Researcher: The target is the bacterial flagellar export chaperone FliS: MVPNQARDIYGHLESQTKIHPVKLIHMLFERVLIHLDHAEEGIRENSPRKRGENLGKAVAIISELNGSVSRDDKSEAALFLRGLYEAILVELPKVSVNNDTRILQRSREYIEKLKEVWEQTAMVENGLECRSKNKGENLRSIPGKEKGFAPESSSRKLSFSI

The starting binder is a nanobody, with both chains numbered sequentially: QVQLVESGGGLVQAGDSLRLSCAASGLTDDTISMGWFRQAPGREREFVASIFWGDFPYYGTDSVKGRFAISRDNAKNTMYLQMNSLKPEDTAVYYCAAFVLDPKTGLSSYWGQGTQVTVSS

Folding the sequences together gives this model.
Amino acid sequence: MVPNQARDIYGHLESQTKIHPVKLIHMLFERVLIHLDHAEEGIRENSPRKRGENLGKAVAIISELNGSVSRDDKSEAALFLRGLYEAILVELPKVSVNNDTRILQRSREYIEKLKEVWEQTAMVENGLECRSKNKGENLRSIPGKEKGFAPESSSRKLSFSI
Amino acid sequence: QVQLVESGGGLVQAGDSLRLSCAASGLTDDTISMGWFRQAPGREREFVASIFWGDFPYYGTDSVKGRFAISRDNAKNTMYLQMNSLKPEDTAVYYCAAFVLDPKTGLSSYWGQGTQVTVSS
């Protein structure tokens, strides 16, 4: 039985009881992207306060994502994610000194790519991509098409916290 | 197909410098990072350094940070590891790796054959 690697990778993230842990990770990605955009806006507007407040929030969310990757997970994916988050955490604070928007743009590209992978793997596997409503009246049918090499969910344990 | 070929290993004395190269072919725009790993005999493979999208270096330990520098030549699709002030404990087979995020399949890794670095005291 193959574990759900996307969900298991953030094994230390504790979630609220009514938010699916996979959806919670996706919301964190969305929030980071907003703060990176607003920090860049702060630079364009010559507003150090807007830049700094949004950089701080982006750093805080990425630090939470990094801390939520289980240290017991020795997989290449966990190593990759921790390395990526730690690299971003080293680089983002430099923007407060140098206003280097290339750092913001690179960080956005990485987080966008992670979000895209999350949307197409973990969220699809957990039934979150198209309809999150409980109504069940969504008549849009999805053909019984198998995802080729997408990770498969084999266990679900509530293990996340924000 | 992603192919990685390491070069630049060899036998050196403690305190010497050495530069490893990793020539890459078949990289796609889904390639997020490249990095160096090393494995000493009887030890687990350990992370040395990585570079994300050519811009963000990251180093595995403080003893490597400051002595080693990772870089990439965008025009040559080649990653480098400059190793300075080498110590006998740096003796290992050094592996180049590339990490690819594919929206449909997740993370994939590709590895080179390894190059031996031996640092004599």

Modeller: All structures and binding outcomes here are computed, not measured.

Researcher: Is complex formation favoured by tryptophan, isoleucine and proline in place of binder Tyr58, Leu101 and Gly106? Tyr58 hydrogen-bonds to target Glu86, Leu101 contacts target Phe80, Lys113 and Val117, and Gly106 grazes that valine.

Modeller: Strongly disfavoured, by prediction. No reliable pose emerges, so contacts cannot explain why.

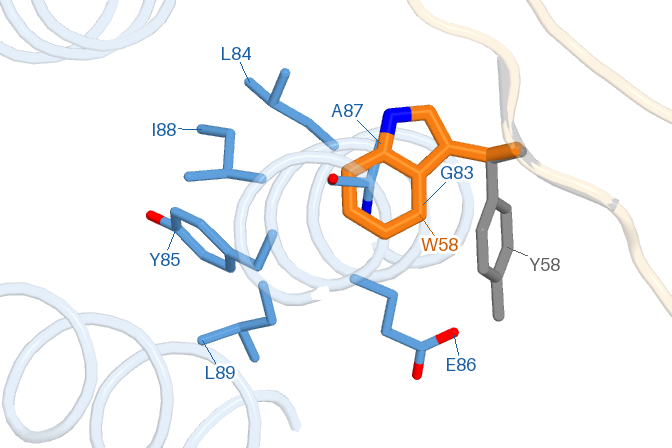
Tryptophan in place of Tyr58, overlaid on the reference pose near target Glu86, with the old side chain gray, the new orange and target residues blue. Dashes in these pictures mark polar contacts in a single prediction; the text follows the consensus of the predictions, so the two can differ.

Researcher: Proline and leucine in place of CDR1's Ile32 and Met34: keep or toss? Ile32 rests against target Phe80 and Tyr110; Met34 has no lasting contact.

Modeller: Keep; predicted binding improves, making this mutant the reference. Pro32 only brushes target Tyr110, but the pose shifts and binder Trp53 gains target Ala87, Ile88 and Arg106. That may outweigh its lost backbone hydrogen bond and binder Phe52's reduced packing.

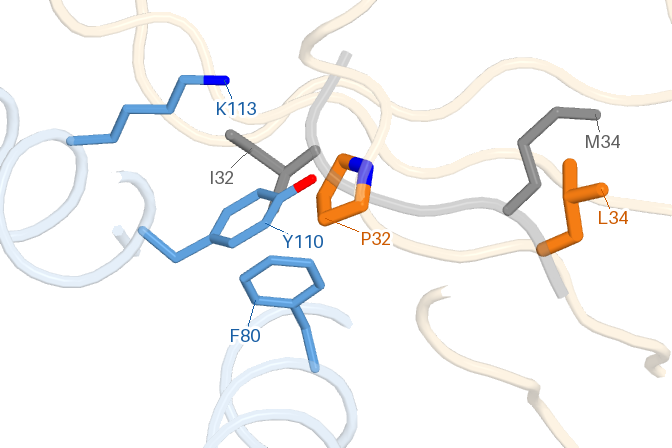
Proline and leucine in place of Ile32 and Met34, with target Phe80 and Tyr110.

Researcher: How does a mutant with alanine and arginine in place of Ser33 and Lys104 bind? Ser33 grazes target Phe80; Lys104 has no regular partner.

Modeller: More weakly than the reference, as modelled. Ala33 packs against target Phe80 and Arg104 skims target Ile142, but binder Trp53 loses target Ala87, possibly the greater cost.

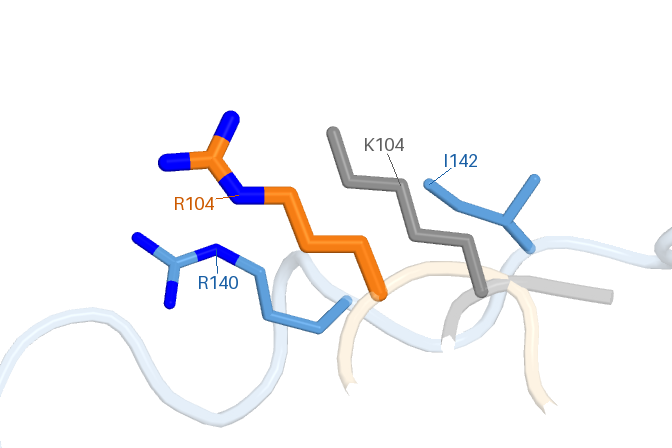
Arginine in place of Lys104, with target Arg140 and Ile142.

Researcher: Do proline and isoleucine in place of Phe56 and Leu101 do anything? Phe56 covers target Ala87, Val90 and Glu91; Leu101 meets target Phe80, Lys113, Leu114 and Val117.

Modeller: Yes, they greatly weaken predicted binding, leaving no dependable pose. Proline may distort CDR2, or isoleucine's branching may fit poorly.

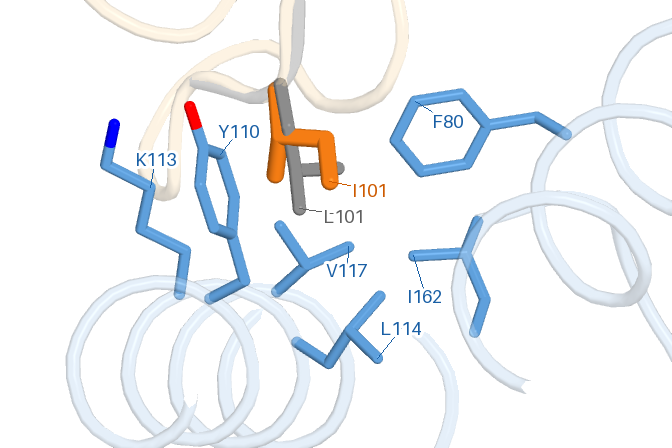
Isoleucine in place of Leu101, overlaid on the reference pose near target Phe80 and Leu114.

Researcher: Is binding better or worse with asparagine, aspartate and alanine in place of Phe52, Trp53 and Gly106? Both aromatics contact target Leu84, Trp53 hydrogen-bonds to target Tyr110, and Gly106 brushes target Val117.

Modeller: Much worse, the predictions suggest. The pose is uncertain, but small polar side chains probably cover this largely hydrophobic patch poorly.

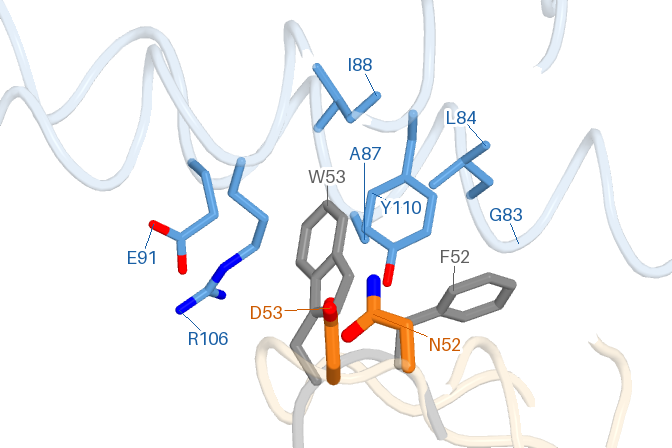
Asparagine and aspartate in place of Phe52 and Trp53, overlaid on the reference pose near target Leu84 and Tyr110.

Researcher: Is complex formation favoured by isoleucine and serine in place of Phe52 and Tyr58? Phe52 covers target Phe80, Gly83 and Leu84; Tyr58 contacts target Gly83 and Glu86 and hydrogen-bonds to target Arg82.

Modeller: Heavily disfavoured, as computed. Ile52 loses target Phe80, and Ser58 holds no contact. Both seem to lack the rings' reach.

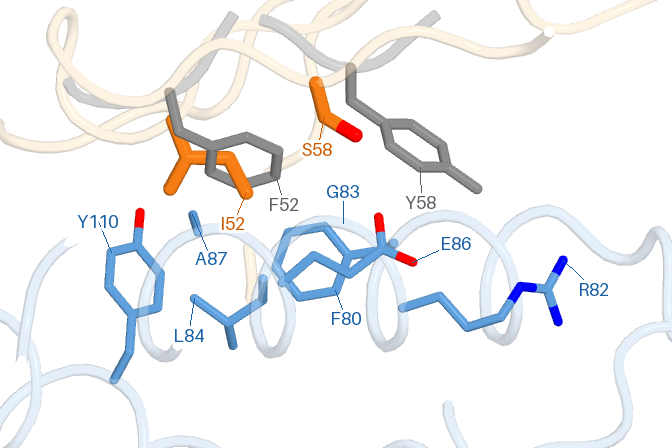
Isoleucine and serine in place of Phe52 and Tyr58, with target Phe80, Arg82 and Gly83.

Researcher: Serine and glutamate in place of Asp29 and Phe56: keep or toss? Asp29 skims target Tyr110; Phe56 lies against target Ala87, Val90 and Glu91.

Modeller: Toss; predicted binding worsens sharply. Ser29 loses contact. Glu56 retains target Ala87 and Val90 but puts negative charge beside target Glu91, which probably repels it.

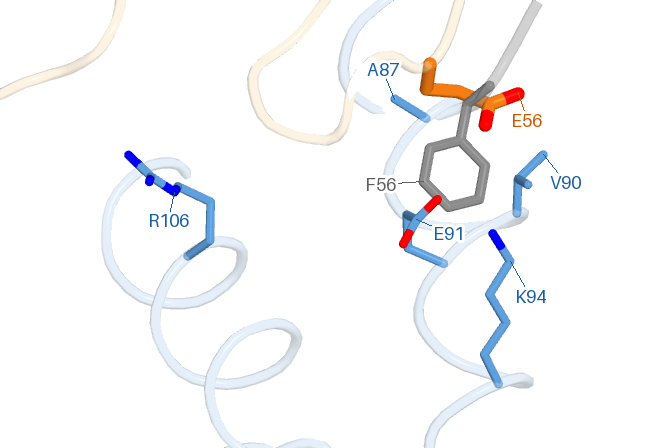
Glutamate in place of Phe56, with target Ala87, Val90 and Glu91.

Researcher: Describe binding with alanine, serine and alanine in place of Ser33, Asp102 and Pro103. Ser33 and Asp102 graze target Phe80 and Val117 respectively; Pro103 contacts target Glu116.

Modeller: It is predicted to be weaker than the reference's. Ala33 packs against target Phe80, and the other two keep their contacts. Binder Leu107 gains target Leu158, but binder Leu101 slips off target Val117, which may matter more.

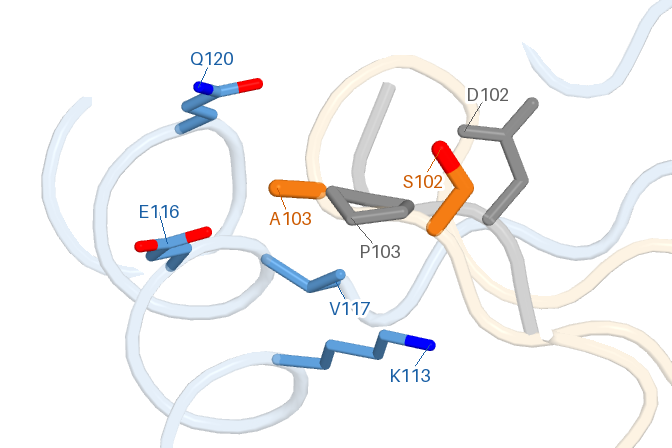
Serine and alanine in place of Asp102 and Pro103, with target Glu116 and Val117.

Researcher: Do alanine, glutamate and alanine in place of Ser33, Phe99 and Pro103 change anything? Ser33 brushes target Phe80, Phe99 contacts target Glu76 and Phe80, and Pro103 meets target Glu116.

Modeller: Yes, they strengthen predicted binding, and this mutant becomes the reference. Glu99 retains target Phe80, Ala103 adds target Lys113, and binder Asp29 gains a backbone hydrogen bond to target Tyr110. The shifted pose may fit better overall despite some lost packing, but no mutation is isolated as the cause.

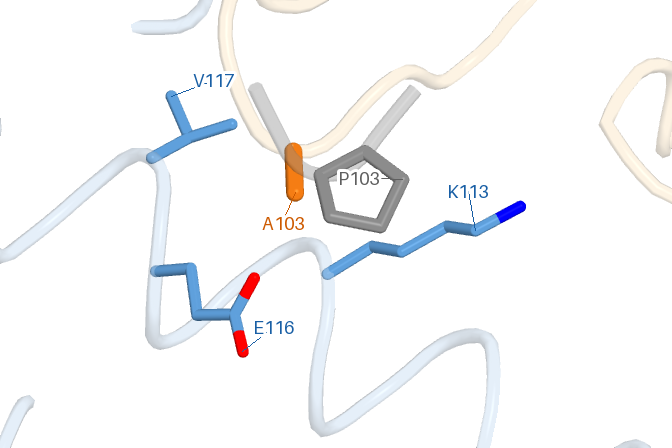
Alanine in place of Pro103 near target Lys113 and Glu116, with the old binder overlaid on the new pose.

Researcher: Is binding better or worse with aspartate, tyrosine and leucine in place of Gly54, Phe56 and Ser109? Gly54 and Ser109 skim target Glu91 and Glu146 respectively; Phe56 covers target Glu86, Ala87 and Val90.

Modeller: Far worse, by prediction. Asp54 forms a salt bridge with target Arg106, Tyr56 hydrogen-bonds to target Glu91, and Leu109 reaches target Phe80. These appealing contacts belong to a different pose and do not explain the decline.

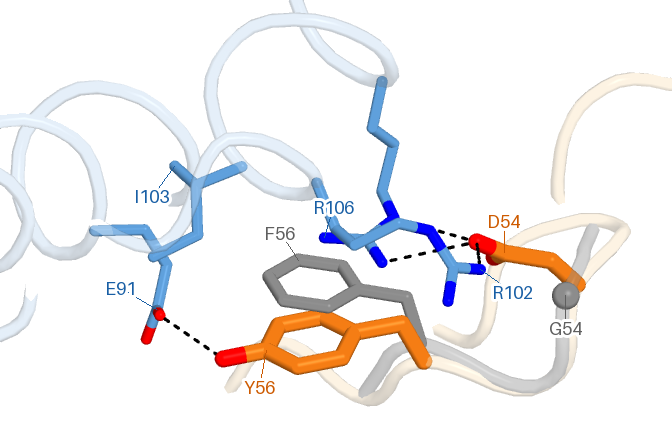
Aspartate and tyrosine in place of Gly54 and Phe56 near target Glu91 and Arg106, with the old binder overlaid on the new pose.

Researcher: Is complex formation favoured by phenylalanine and arginine in place of Pro32 and Lys104? Pro32 now rests against target Phe80 and Tyr110; Lys104 grazes target Gln120 and Ser141.

Modeller: Strongly disfavoured, as modelled, with no trustworthy pose. Perhaps phenylalanine is too bulky beside those target rings.

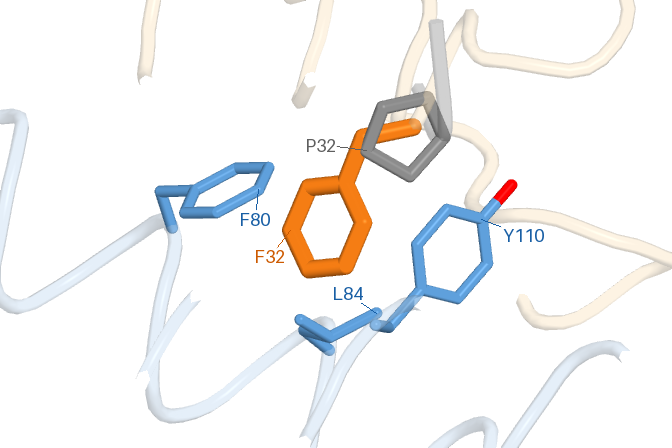
Phenylalanine in place of Pro32, overlaid on the reference pose near target Phe80 and Tyr110.

Researcher: Serines in place of Asp102 and Thr105, plus tyrosine in place of Ser108: keep or toss? The first two brush target Val117 and Ile142 respectively; Ser108 has no stable partner.

Modeller: Either; predicted binding is about the same, and the reference stays. Ser102 still brushes the valine, while Ser105 and Tyr108 hold no contact. These positions seem peripheral, although binder Leu101 loses its backbone hydrogen bond to target Lys113.

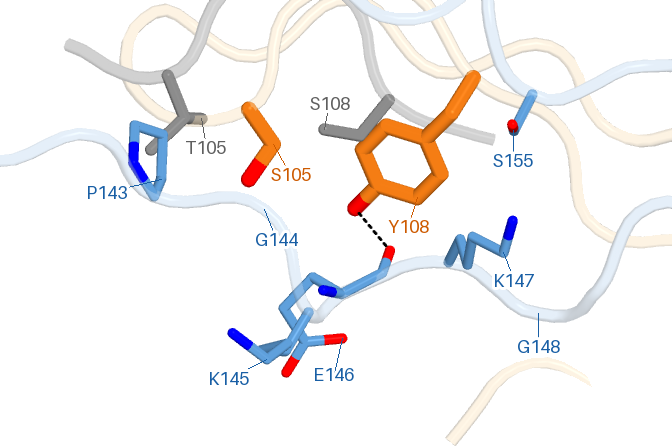
Serine and tyrosine in place of Thr105 and Ser108, with target Pro143 and Glu146.

Researcher: How does a mutant with aspartate and phenylalanine in place of Tyr58 and Leu107 bind? Tyr58 contacts target Gly83 and Glu86; Leu107 contacts target Ala77 and Phe80.

Modeller: Far more weakly than the reference, as computed. Asp58 disengages, Phe107 keeps only target Phe80, and binder Leu101 loses its backbone hydrogen bond. Lost packing at either mutated position could be responsible.

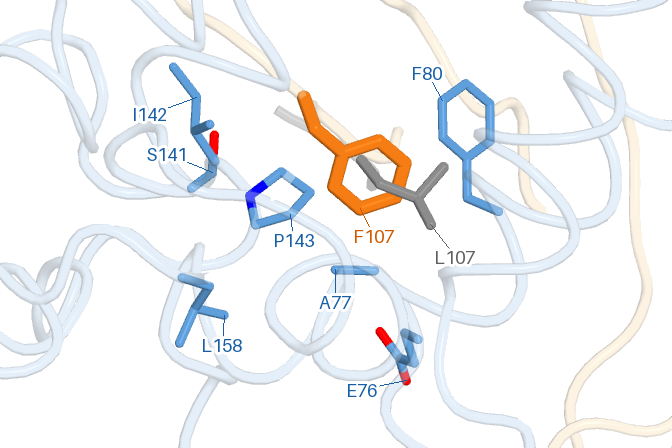
Phenylalanine in place of Leu107, with target Ala77 and Phe80.

Researcher: Do tryptophan, threonine and asparagine in place of Asp29, Phe52 and Ser109 affect binding? Asp29 forms a salt bridge with target Arg106, Phe52 spans target Phe80, Gly83, Leu84 and Ala87, and Ser109 skims target Glu146.

Modeller: Yes, predicted binding falls steeply. No pose is convincing, though removing both a charge pair and a central ring is plausibly costly.

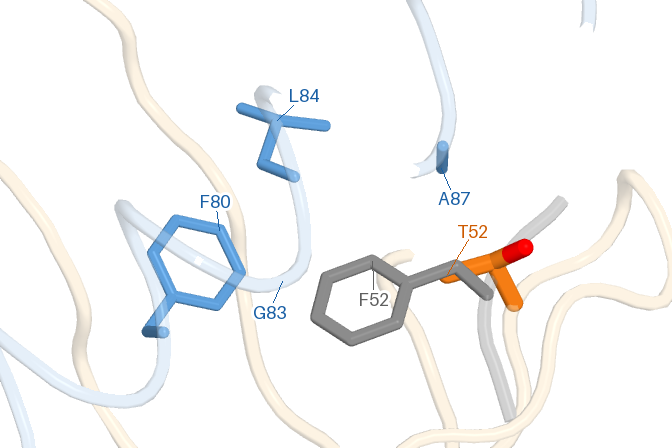
Threonine in place of Phe52, overlaid on the reference pose near target Phe80 and Leu84.

Researcher: Is binding better or worse with threonine, phenylalanine and valine in place of Pro32, Tyr58 and Leu107? Pro32 and Leu107 both touch target Phe80; Tyr58 meets target Gly83 and Glu86.

Modeller: Worse, the predictions suggest. The binder docks differently: Thr32 meets target Lys113, Phe58 moves to target Ile88 and Arg106, and Val107 makes only glancing contacts. Reduced packing around target Phe80 may contribute.

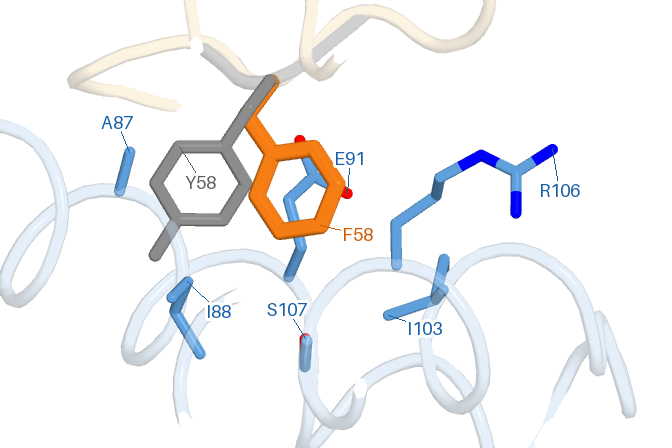
Phenylalanine in place of Tyr58 near target Ile88 and Arg106, with the old binder overlaid on the new pose.

Researcher: Which design is best overall?

Modeller: The one carrying Pro32, Ala33, Leu34, Glu99 and Ala103, with a confidently modelled interface and far better predicted binding than the start: QVQLVESGGGLVQAGDSLRLSCAASGLTDDTPALGWFRQAPGREREFVASIFWGDFPYYGTDSVKGRFAISRDNAKNTMYLQMNSLKPEDTAVYYCAAEVLDAKTGLSSYWGQGTQVTVSS

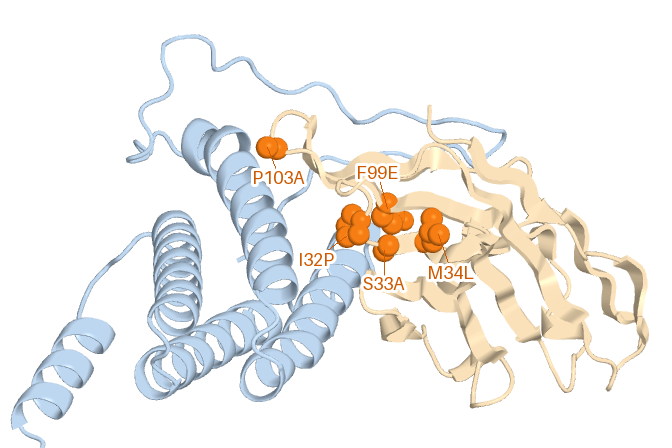
The whole final complex, target pale blue and binder pale orange, with side chains that differ from the start as orange spheres.

Researcher: What does this target want from a binder?

Modeller: The predictions favour CDR2 aromatics, namely Phe52, Trp53, Phe56 and Tyr58, over the target helix spanning Phe80 to Glu91. Binder Pro32, Leu101 and Leu107 supply nonpolar packing around target Phe80, while position 99 need not be aromatic. Charges pair up too: binder Asp29, Asp30 and Arg45 with target Arg106, Lys113 and Glu76 respectively.

The predictions discourage shrinking those aromatics, acid at binder position 56 beside target Glu91, bulk at 32 and isoleucine at 101. Because the mutations come in groups, each preference remains an inference.